Q: What surface of the target does the binder cover?

A: The target is a flavin reductase like domain-containing protein from Bosea sp. PAMC 26642, and the modelled site spans helices, strands and the loops between them. Every structure and outcome here is computed, with no experiment to confirm it.

Q: The target's sequence is: MDATVRQRAAGGDDPGVSSDQYRAVMRRVAGSVSVILSGAPHALVGMTVNSVVSVSLDPPLILFCARAQSASAASILEKGLFSVNLLSDEQQLVSRYFAGGQAEPPAFDLGSDGDHVWLERTVGSFLCSVDNVHRAGDHNIIVGKIHRIIDNTSRPLPLVYRDGQYHSLAR

The starting design, a 69-residue minibinder, is: SENMTPEEKIELYEEVRKRYLALGGREQFLKDHFGDYEYLKSLSADSPEMRALRNYLENGEFDLDDLGF

The predicted pose of the binder on its target:
């Protein structure tokens, strides 16, 4: 009894969880799709993510995750400013473009105020500064402090992604 | 069970890179997902990156699930 109660798993180090199984389970979770933008309209840095999470109301914080070796994320961190653009269900091609699956750029409009660039016609956009960066395994968690919200008063429905496919919510 | 030499991994990447950029693809996307040559050489032949490169040659697009969002 005593040895069993205190004993750690036999065999030493844990060999770990399968990356393929981890991805297989996670891809079945439906999620919203966002594009992170930084830079200027003529020198845009962008990346598609599905990892946006609301964090805090006071101060107003939001996060996304990026691979530690992402050149786009490194550029965003160097610039210190970015927008989080919550895509509408009419913006599937924008998502594919910034994710790299679509080589030809679709038509999209940008807003700019000299500090931030953001995508128009989204569900909404958050104009952020980098607040904190936390390395977590092979990714960084990038926390942004929200300075301005671009709210789309037409209230479009969000773009959803699940299991390799884009979806719209029912109207 | 296919093994690849480091040189074969680079050759696969460069062929994909050439085709992708010629169609208007973004260099930044390639750097984000495939890194530099040292990173590519370190990957196993069955890694998500190598599968995505082979899928591009076969189908003309990347499998987004292999590379993550």
């Amino acid at each position: 009894m005593d040895a069993t109660v205190r004993q750690r798993a036999a065999g030493g180090d844990d060999p770990g969880v399968s990356s393929d199984q981890y991805r297989a389970v996670m891809r079945r979770v439906a999620g919203s799709v966002s594009v992170i933008l930084s830079g200027a309209p003529h020198a845009l840095v962008g990346m598609t993510v599905n990892s946006v999470v609301s964090v805090s109301l006071d101060p107003p914080l939001i996060l996304f995750c990026a691979r530690a070796q992402s050149a786009s994320a490194a550029s965003i961190l160097e610039k210190g400013l970015f927008s989080v653009n919550l895509l509408s269900d009419e913006q599937q091609l924008v998502s594919r473009y910034f994710a790299g699956g679509q080589a030809e750029p679709p038509a999209f409009d940008l807003g700019s105020d000299g500090d931030h660039v953001w995508l128009e016609r989204t569900v909404g956009s958050f104009l952020c500064s980098v607040d904190n960066v936390h390395r977590a395994g092979d990714h960084n968690i990038i926390v942004g402090k929200i300075h301005r919200i671009i709210d789309n008063t037409s209230r479009p429905l969000p773009l959803v992604y699940r299991d390799g496919q884009y979806h719209s919510l029912a109207r | 069970s296919e093994n690849m030499t480091p040189e074969e991994k680079i050759e696969l990447y460069e062929e994909v890179r050439k085709r992708y950029l010629a169609l208007g693809g973004r260099e930044q996307f390639l750097k984000d997902h495939f890194g530099d040559y040292e990173y590519l050489k370190s990957l196993s032949a069955d890694s998500p990156e190598m599968r995505a490169l082979r899928n591009y040659l076969e189908n003309g697009e990347f499998d987004l699930d292999d590379l993550g969002f």

Does it have a definite position on that surface?

A: The prediction cannot place it reliably, so its residues have no dependable contacts yet. It is the first template, meaning the best design so far, on which each trial is made and against which it is judged.

Q: Will the target be bound less tightly after Asp32→Asn/Glu49→Gly, in the binder's second and fourth helices?

A: Yes, less tightly by prediction. Two negative charges go, and glycine may loosen its helix, but the binder remains unplaced and no contacts explain the loss.

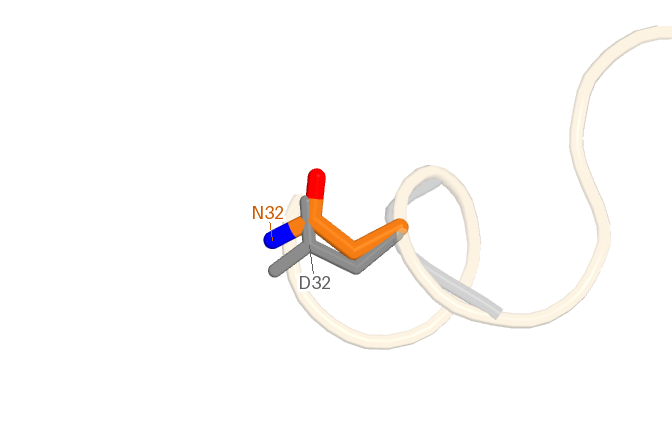
Asp32→Asn, with the old binder laid onto the new pose and no target residue near enough to draw; close-ups show old side chains gray, new ones orange and target residues blue. In every panel, a dashed line is a polar contact in that particular model; the text goes by what most predictions agree on, which may be fewer bonds.

Q: Does Gly24→Met, in a binder loop, bring about stronger binding than the template's?

A: No, predicted binding weakens, and the pose stays uncertain. Glycine allows backbone turns that other residues resist, which this loop may need.

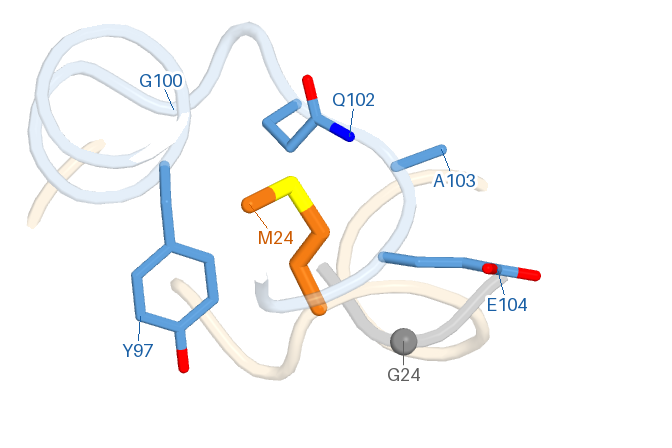
Gly24→Met with the target's Tyr97, Gly100 and Gln102.

Q: Assess whether Glu61→Asp/Asp66→Glu, in a loop and the fifth helix, damages binding.

A: It doesn't; computed binding is about stable. Asp61 grazes the target's Gly101, and the backbone of Glu66 hydrogen-bonds to the target's Arg23. Both edits preserve charge, which may be why little changes. Neither is kept.

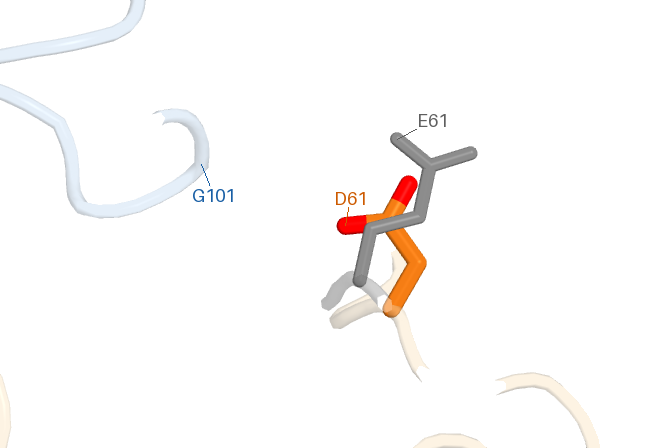
Glu61→Asp with the target's Gly101.

Q: Will the target be held less tightly after Arg26→Asn/Gln28→Glu, in a loop and the second helix?

A: Yes, the prediction is a looser hold. This stretch becomes more negative, but without a trustworthy pose the cause is unclear.

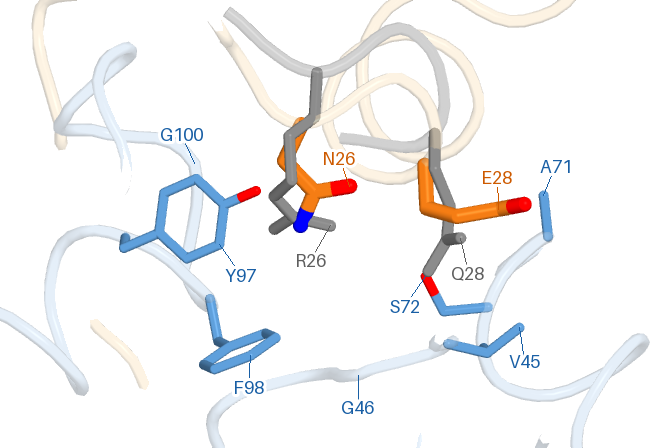
Arg26→Asn/Gln28→Glu with the target's Gly46, Ser72, Tyr97 and Phe98.

Q: Does Gln28→Tyr/Phe62→Asn, adding a ring to the second helix and removing one from a loop, strengthen binding?

A: No, modelled binding weakens. The binder still finds no definite position, and either edit could be responsible.

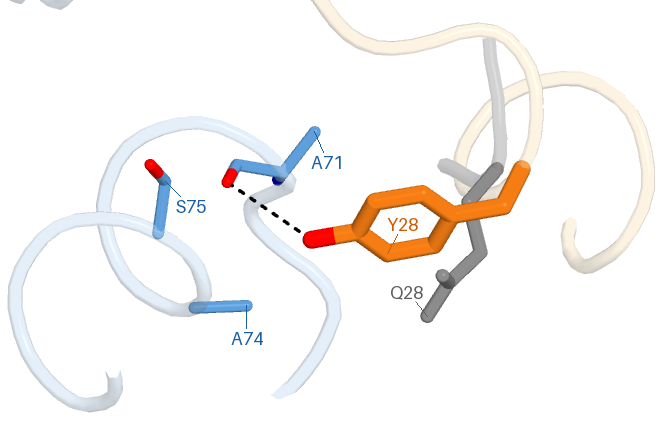
Gln28→Tyr, with the old binder laid onto the new pose, beside the target's Ala71, Ala74 and Ser75.

Q: Assess whether Tyr39→Glu/Asp65→Asn, in the third and fifth helices, harms binding.

A: It doesn't; predicted binding holds roughly steady. Glu39 brushes the target's Gln69, while Asn65 lies against the target's Arg27 and Tyr161 and hydrogen-bonds to the Gly164 backbone. These contacts bring no clear gain, so the template stays.

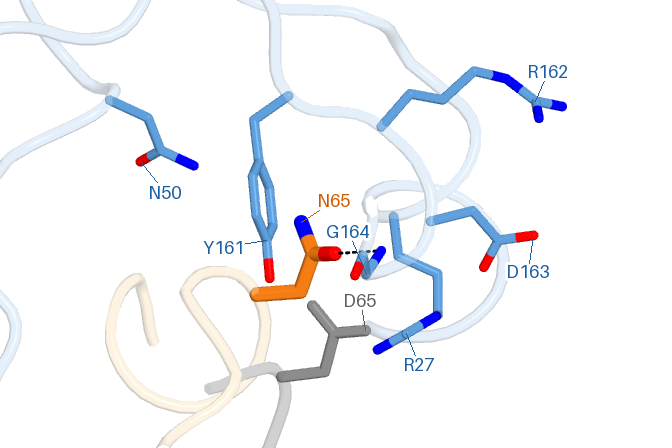
Asp65→Asn with the target's Arg27, Tyr161 and Gly164.

Q: Will binding be looser after Tyr20→Thr/Asp32→His, in the first and second helices?

A: Yes, it is expected to be looser. Threonine suits helices poorly and offers less surface than tyrosine, but no reliable pose emerges to support that explanation.

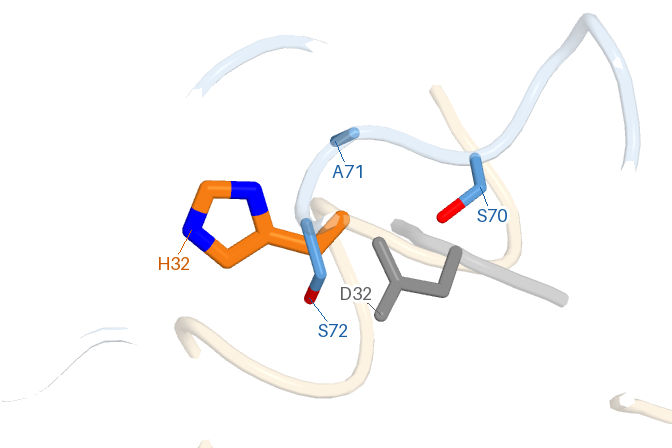
Asp32→His with the target's Ser70, Ala71 and Ser72.

Q: Does Gly24→Lys/Leu64→Phe, in a loop and the fifth helix, give stronger binding?

A: No, computed binding weakens, with the placement still doubtful. As with methionine, losing Gly24 may be the cost, though Phe64 could contribute.

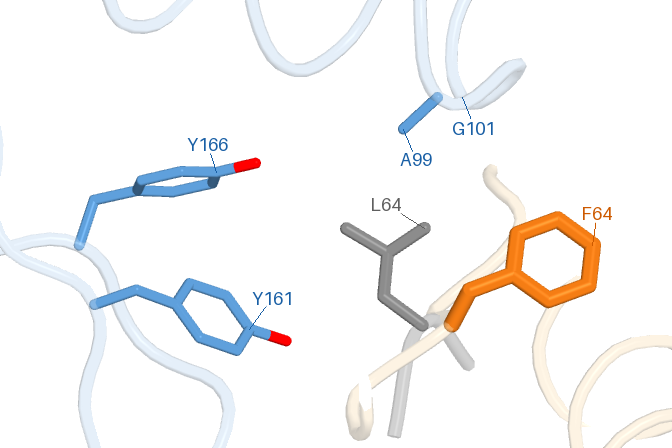
Leu64→Phe with the target's Ala99, Gly101, Tyr161 and Tyr166.

Q: Assess whether Gly24→Val/Arg26→Tyr, both in the same loop, damages binding.

A: It does; predicted binding suffers and the pose is unresolved. Methionine, lysine and valine at 24 all accompany losses, suggesting a preference for glycine, although only methionine is tested alone.

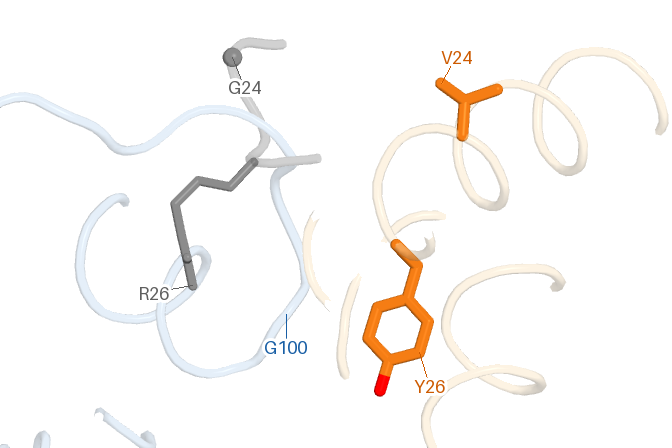
Gly24→Val/Arg26→Tyr, with the old binder laid onto the new pose, beside the target's Gly100.

Q: Will the target be bound less tightly after Asp32→Tyr/Phe69→Tyr, in the second helix and at the chain's end?

A: Yes, less tightly in the prediction, with no dependable contacts to say why. Aspartate may suit position 32, but each replacement comes with a second edit.

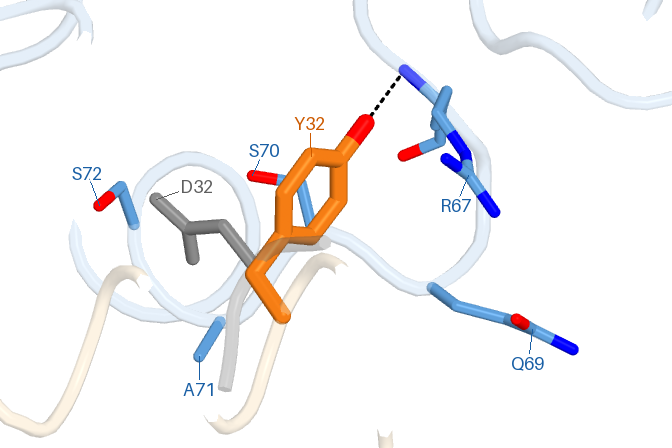
Asp32→Tyr with the target's Arg67, Gln69, Ser70 and Ser72.

Q: Does Pro48→Leu, in the fourth helix, bring about stronger binding?

A: Yes, stronger binding is predicted. The binder now has a defined pose, with Leu48 resting against the target's Arg23. Leucine favors helices and can cover the hydrocarbon part of an arginine, and either property may help. This design becomes the template.

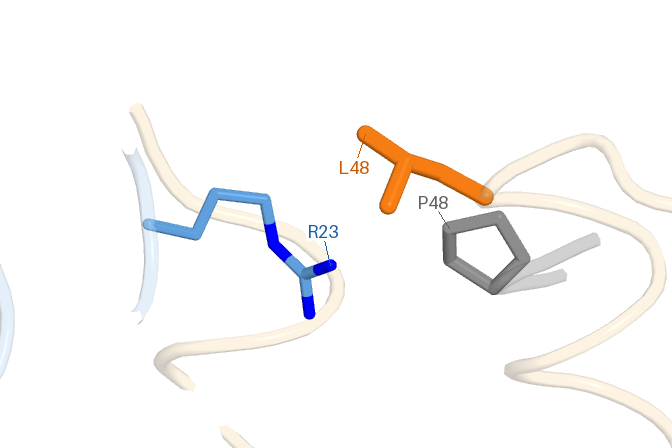
Pro48→Leu with the target's Arg23.

Q: In the binder's fifth helix, Leu67 only skims the target's Arg67, and Gly68 has no lasting contact. Assess whether Leu67→Val/Gly68→Phe damages binding.

A: It doesn't; predicted binding improves greatly. Val67 meets the target's Ala99, and Phe68 nestles against the target's Thr48, Val49, Asn50 and Tyr161. The binder's His33 gains packing and a hydrogen bond with the target's Arg67, plus a bond from its own backbone to Gln69. The binder's Leu64 leaves Ala99, and its Asp65 loses contacts with Tyr161 and Gly164. The ring plausibly fills space that glycine leaves empty, but the edits share the credit. Both carry forward.

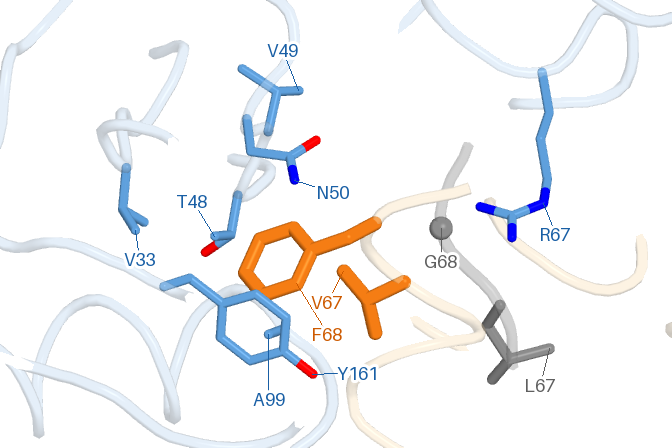
Leu67→Val/Gly68→Phe with the target's Thr48, Val49, Asn50, Ala99 and Tyr161.

Q: His33, in the second helix, has those contacts with the target's Arg67 and Gln69. Will the target be bound less tightly after His33→Trp?

A: Yes, far less tightly by prediction. Trp33 still leans on Arg67, but bonds to it only through the binder's backbone, and the Gln69 bond goes. The pose shifts: the binder's Tyr20 and Leu23 leave the target's Gln102, and Tyr20 also leaves Gly100. New contacts from the binder's Tyr39, Asp65 and Asp66 do not compensate. The larger ring probably cannot fit without displacing the binder.

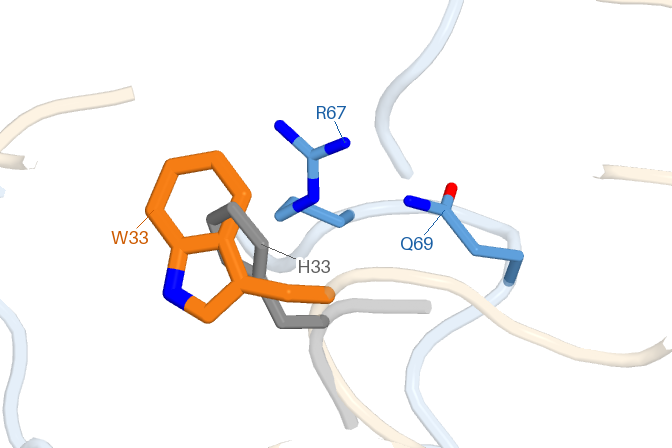
His33→Trp with the target's Arg67 and Gln69.

Q: The binder's Phe68 lies against the target's Thr48, Val49, Asn50 and Tyr161. Does Phe68→Pro strengthen binding?

A: No, modelled binding weakens sharply, and the binder can no longer be placed reliably. Proline lacks the aromatic ring's reach and may distort the helix. This single edit supports Phe68 as an anchor.

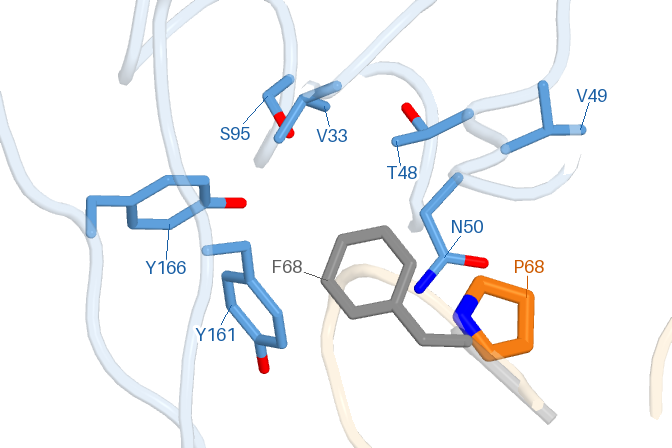
Phe68→Pro with the target's Val33, Thr48, Val49, Asn50 and Tyr161.

Q: Phe29, in the second helix, covers the target's Ala99 and Gly100, and Tyr39, in the third, touches its Gln69. Assess whether Phe29→Ser/Tyr39→Phe damages binding.

A: It doesn't; computed binding improves. Ser29 hydrogen-bonds to the Gly100 backbone, and Phe39 keeps the Gln69 contact. The binder's Lys31 settles against the target's Ala71 with a backbone-to-backbone bond, while His33 loses its bond to the target's Arg67. A small hydroxyl may suit exposed backbone better than a bulky ring does, though neither edit is isolated. Both join the template.

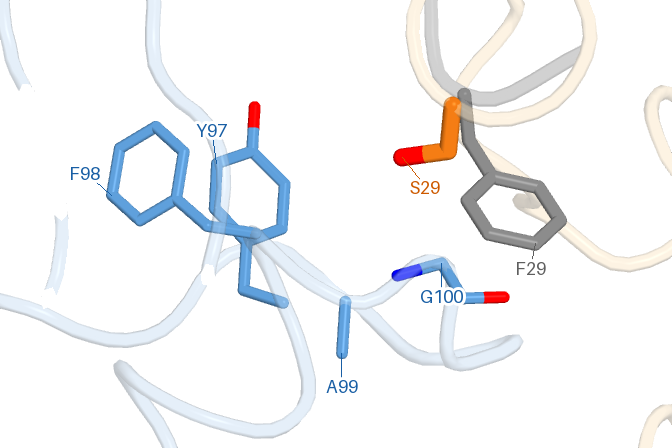
Phe29→Ser with the target's Tyr97, Phe98, Ala99 and Gly100.

Q: The binder's loop residue Arg26 bonds to the target's Gly46 backbone and lies along Tyr97 and Phe98, while His33 still contacts the target's Arg67 and Gln69. Will binding be looser after Arg26→Ser/His33→Tyr?

A: Yes, it is predicted to be much looser. Ser26 makes no lasting contact, whereas Tyr33 keeps the histidine's contacts. The binder's Leu23 leaves Gln102, and its Lys31 loses the bond to Ala71. Serine is probably too short to replace arginine against the target's aromatic rings, but a larger ring at 33 may also cost something.

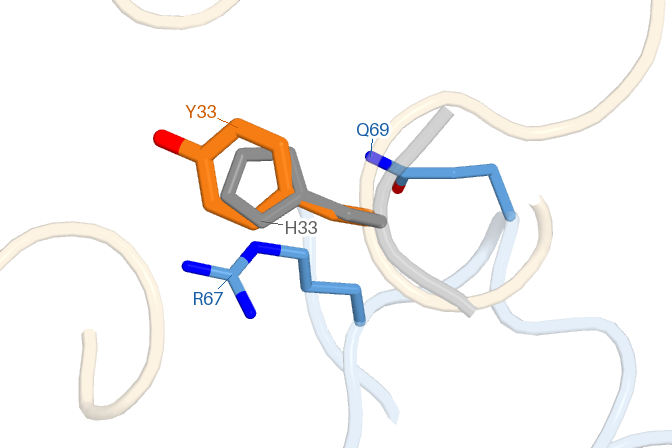
His33→Tyr with the target's Arg67 and Gln69.

Q: Leu23, in the first helix, rests on the target's Gln102, and the loop's Gly25 grazes Gly101 and Gln102. Does Leu23→Met/Gly25→Asp bring about stronger binding?

A: No, predicted binding falls steeply and the pose becomes unreliable. Aspartate may crowd this close approach or strain the turn, but methionine cannot be ruled out.

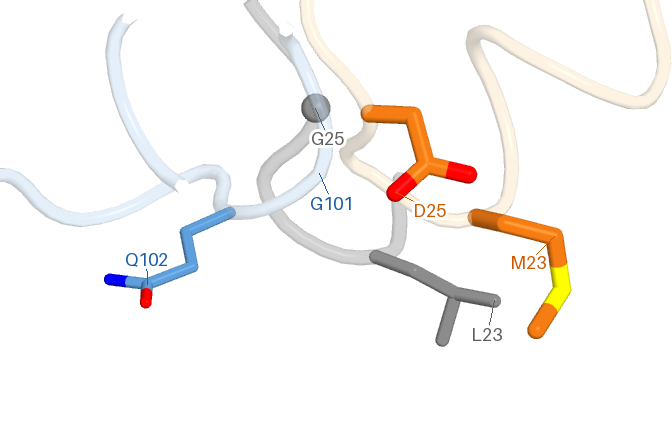
Leu23→Met/Gly25→Asp with the target's Gly101 and Gln102.

Q: Which design is best overall?

A: The one carrying Phe29→Ser/Tyr39→Phe/Pro48→Leu/Leu67→Val/Gly68→Phe, with a confident modelled interface and far better predicted binding than the start. Its sequence is: SENMTPEEKIELYEEVRKRYLALGGREQSLKDHFGDYEFLKSLSADSLEMRALRNYLENGEFDLDDVFF

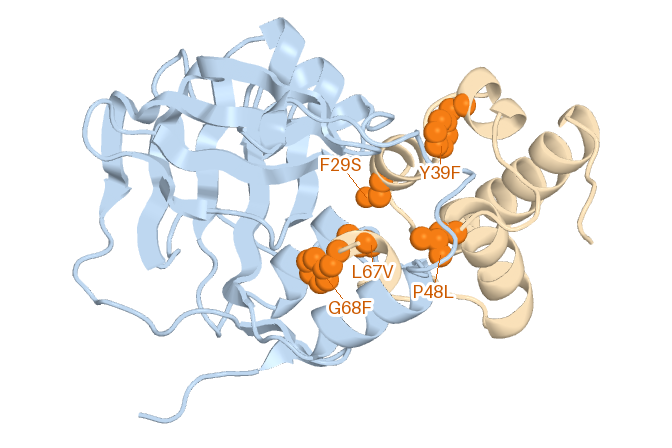
The final complex, with the target pale blue, the binder pale orange and side chains that differ from the start as orange spheres.

Q: What does this target want from a binder?

A: The predictions favor an aromatic anchor at binder position 68, against the target's Val33, Thr48, Val49, Asn50 and Tyr161. Around it, hydrophobic Val67 covers Ala99, Leu64 meets Tyr161 and Tyr166, and Phe69 meets Tyr22. Leucine at 48 suits the target's Arg23.

They also favor a long arginine at 26, reaching the target's Gly46, Tyr97 and Phe98, and a compact histidine at 33 beside its Arg67. Ser29 and Phe39 are favored as a pair. The binder's Tyr20, Leu23 and Tyr56 gather at the target's Gln102, and its polar Gln28 and Asp32 bond to Ser72. Salt bridges join the binder's Asp65, Asp66 and Arg51 to the target's Arg27, Arg23 and Asp20 respectively, though Arg51 also sits near the like-charged Arg23. Many of these contacts are never tested singly.

The predictions argue against proline at 48 or 68, tryptophan at 33 and replacing Gly24. Less certainly, since the evidence comes from paired edits, they discourage replacing Gly25, Arg26 or Asp32.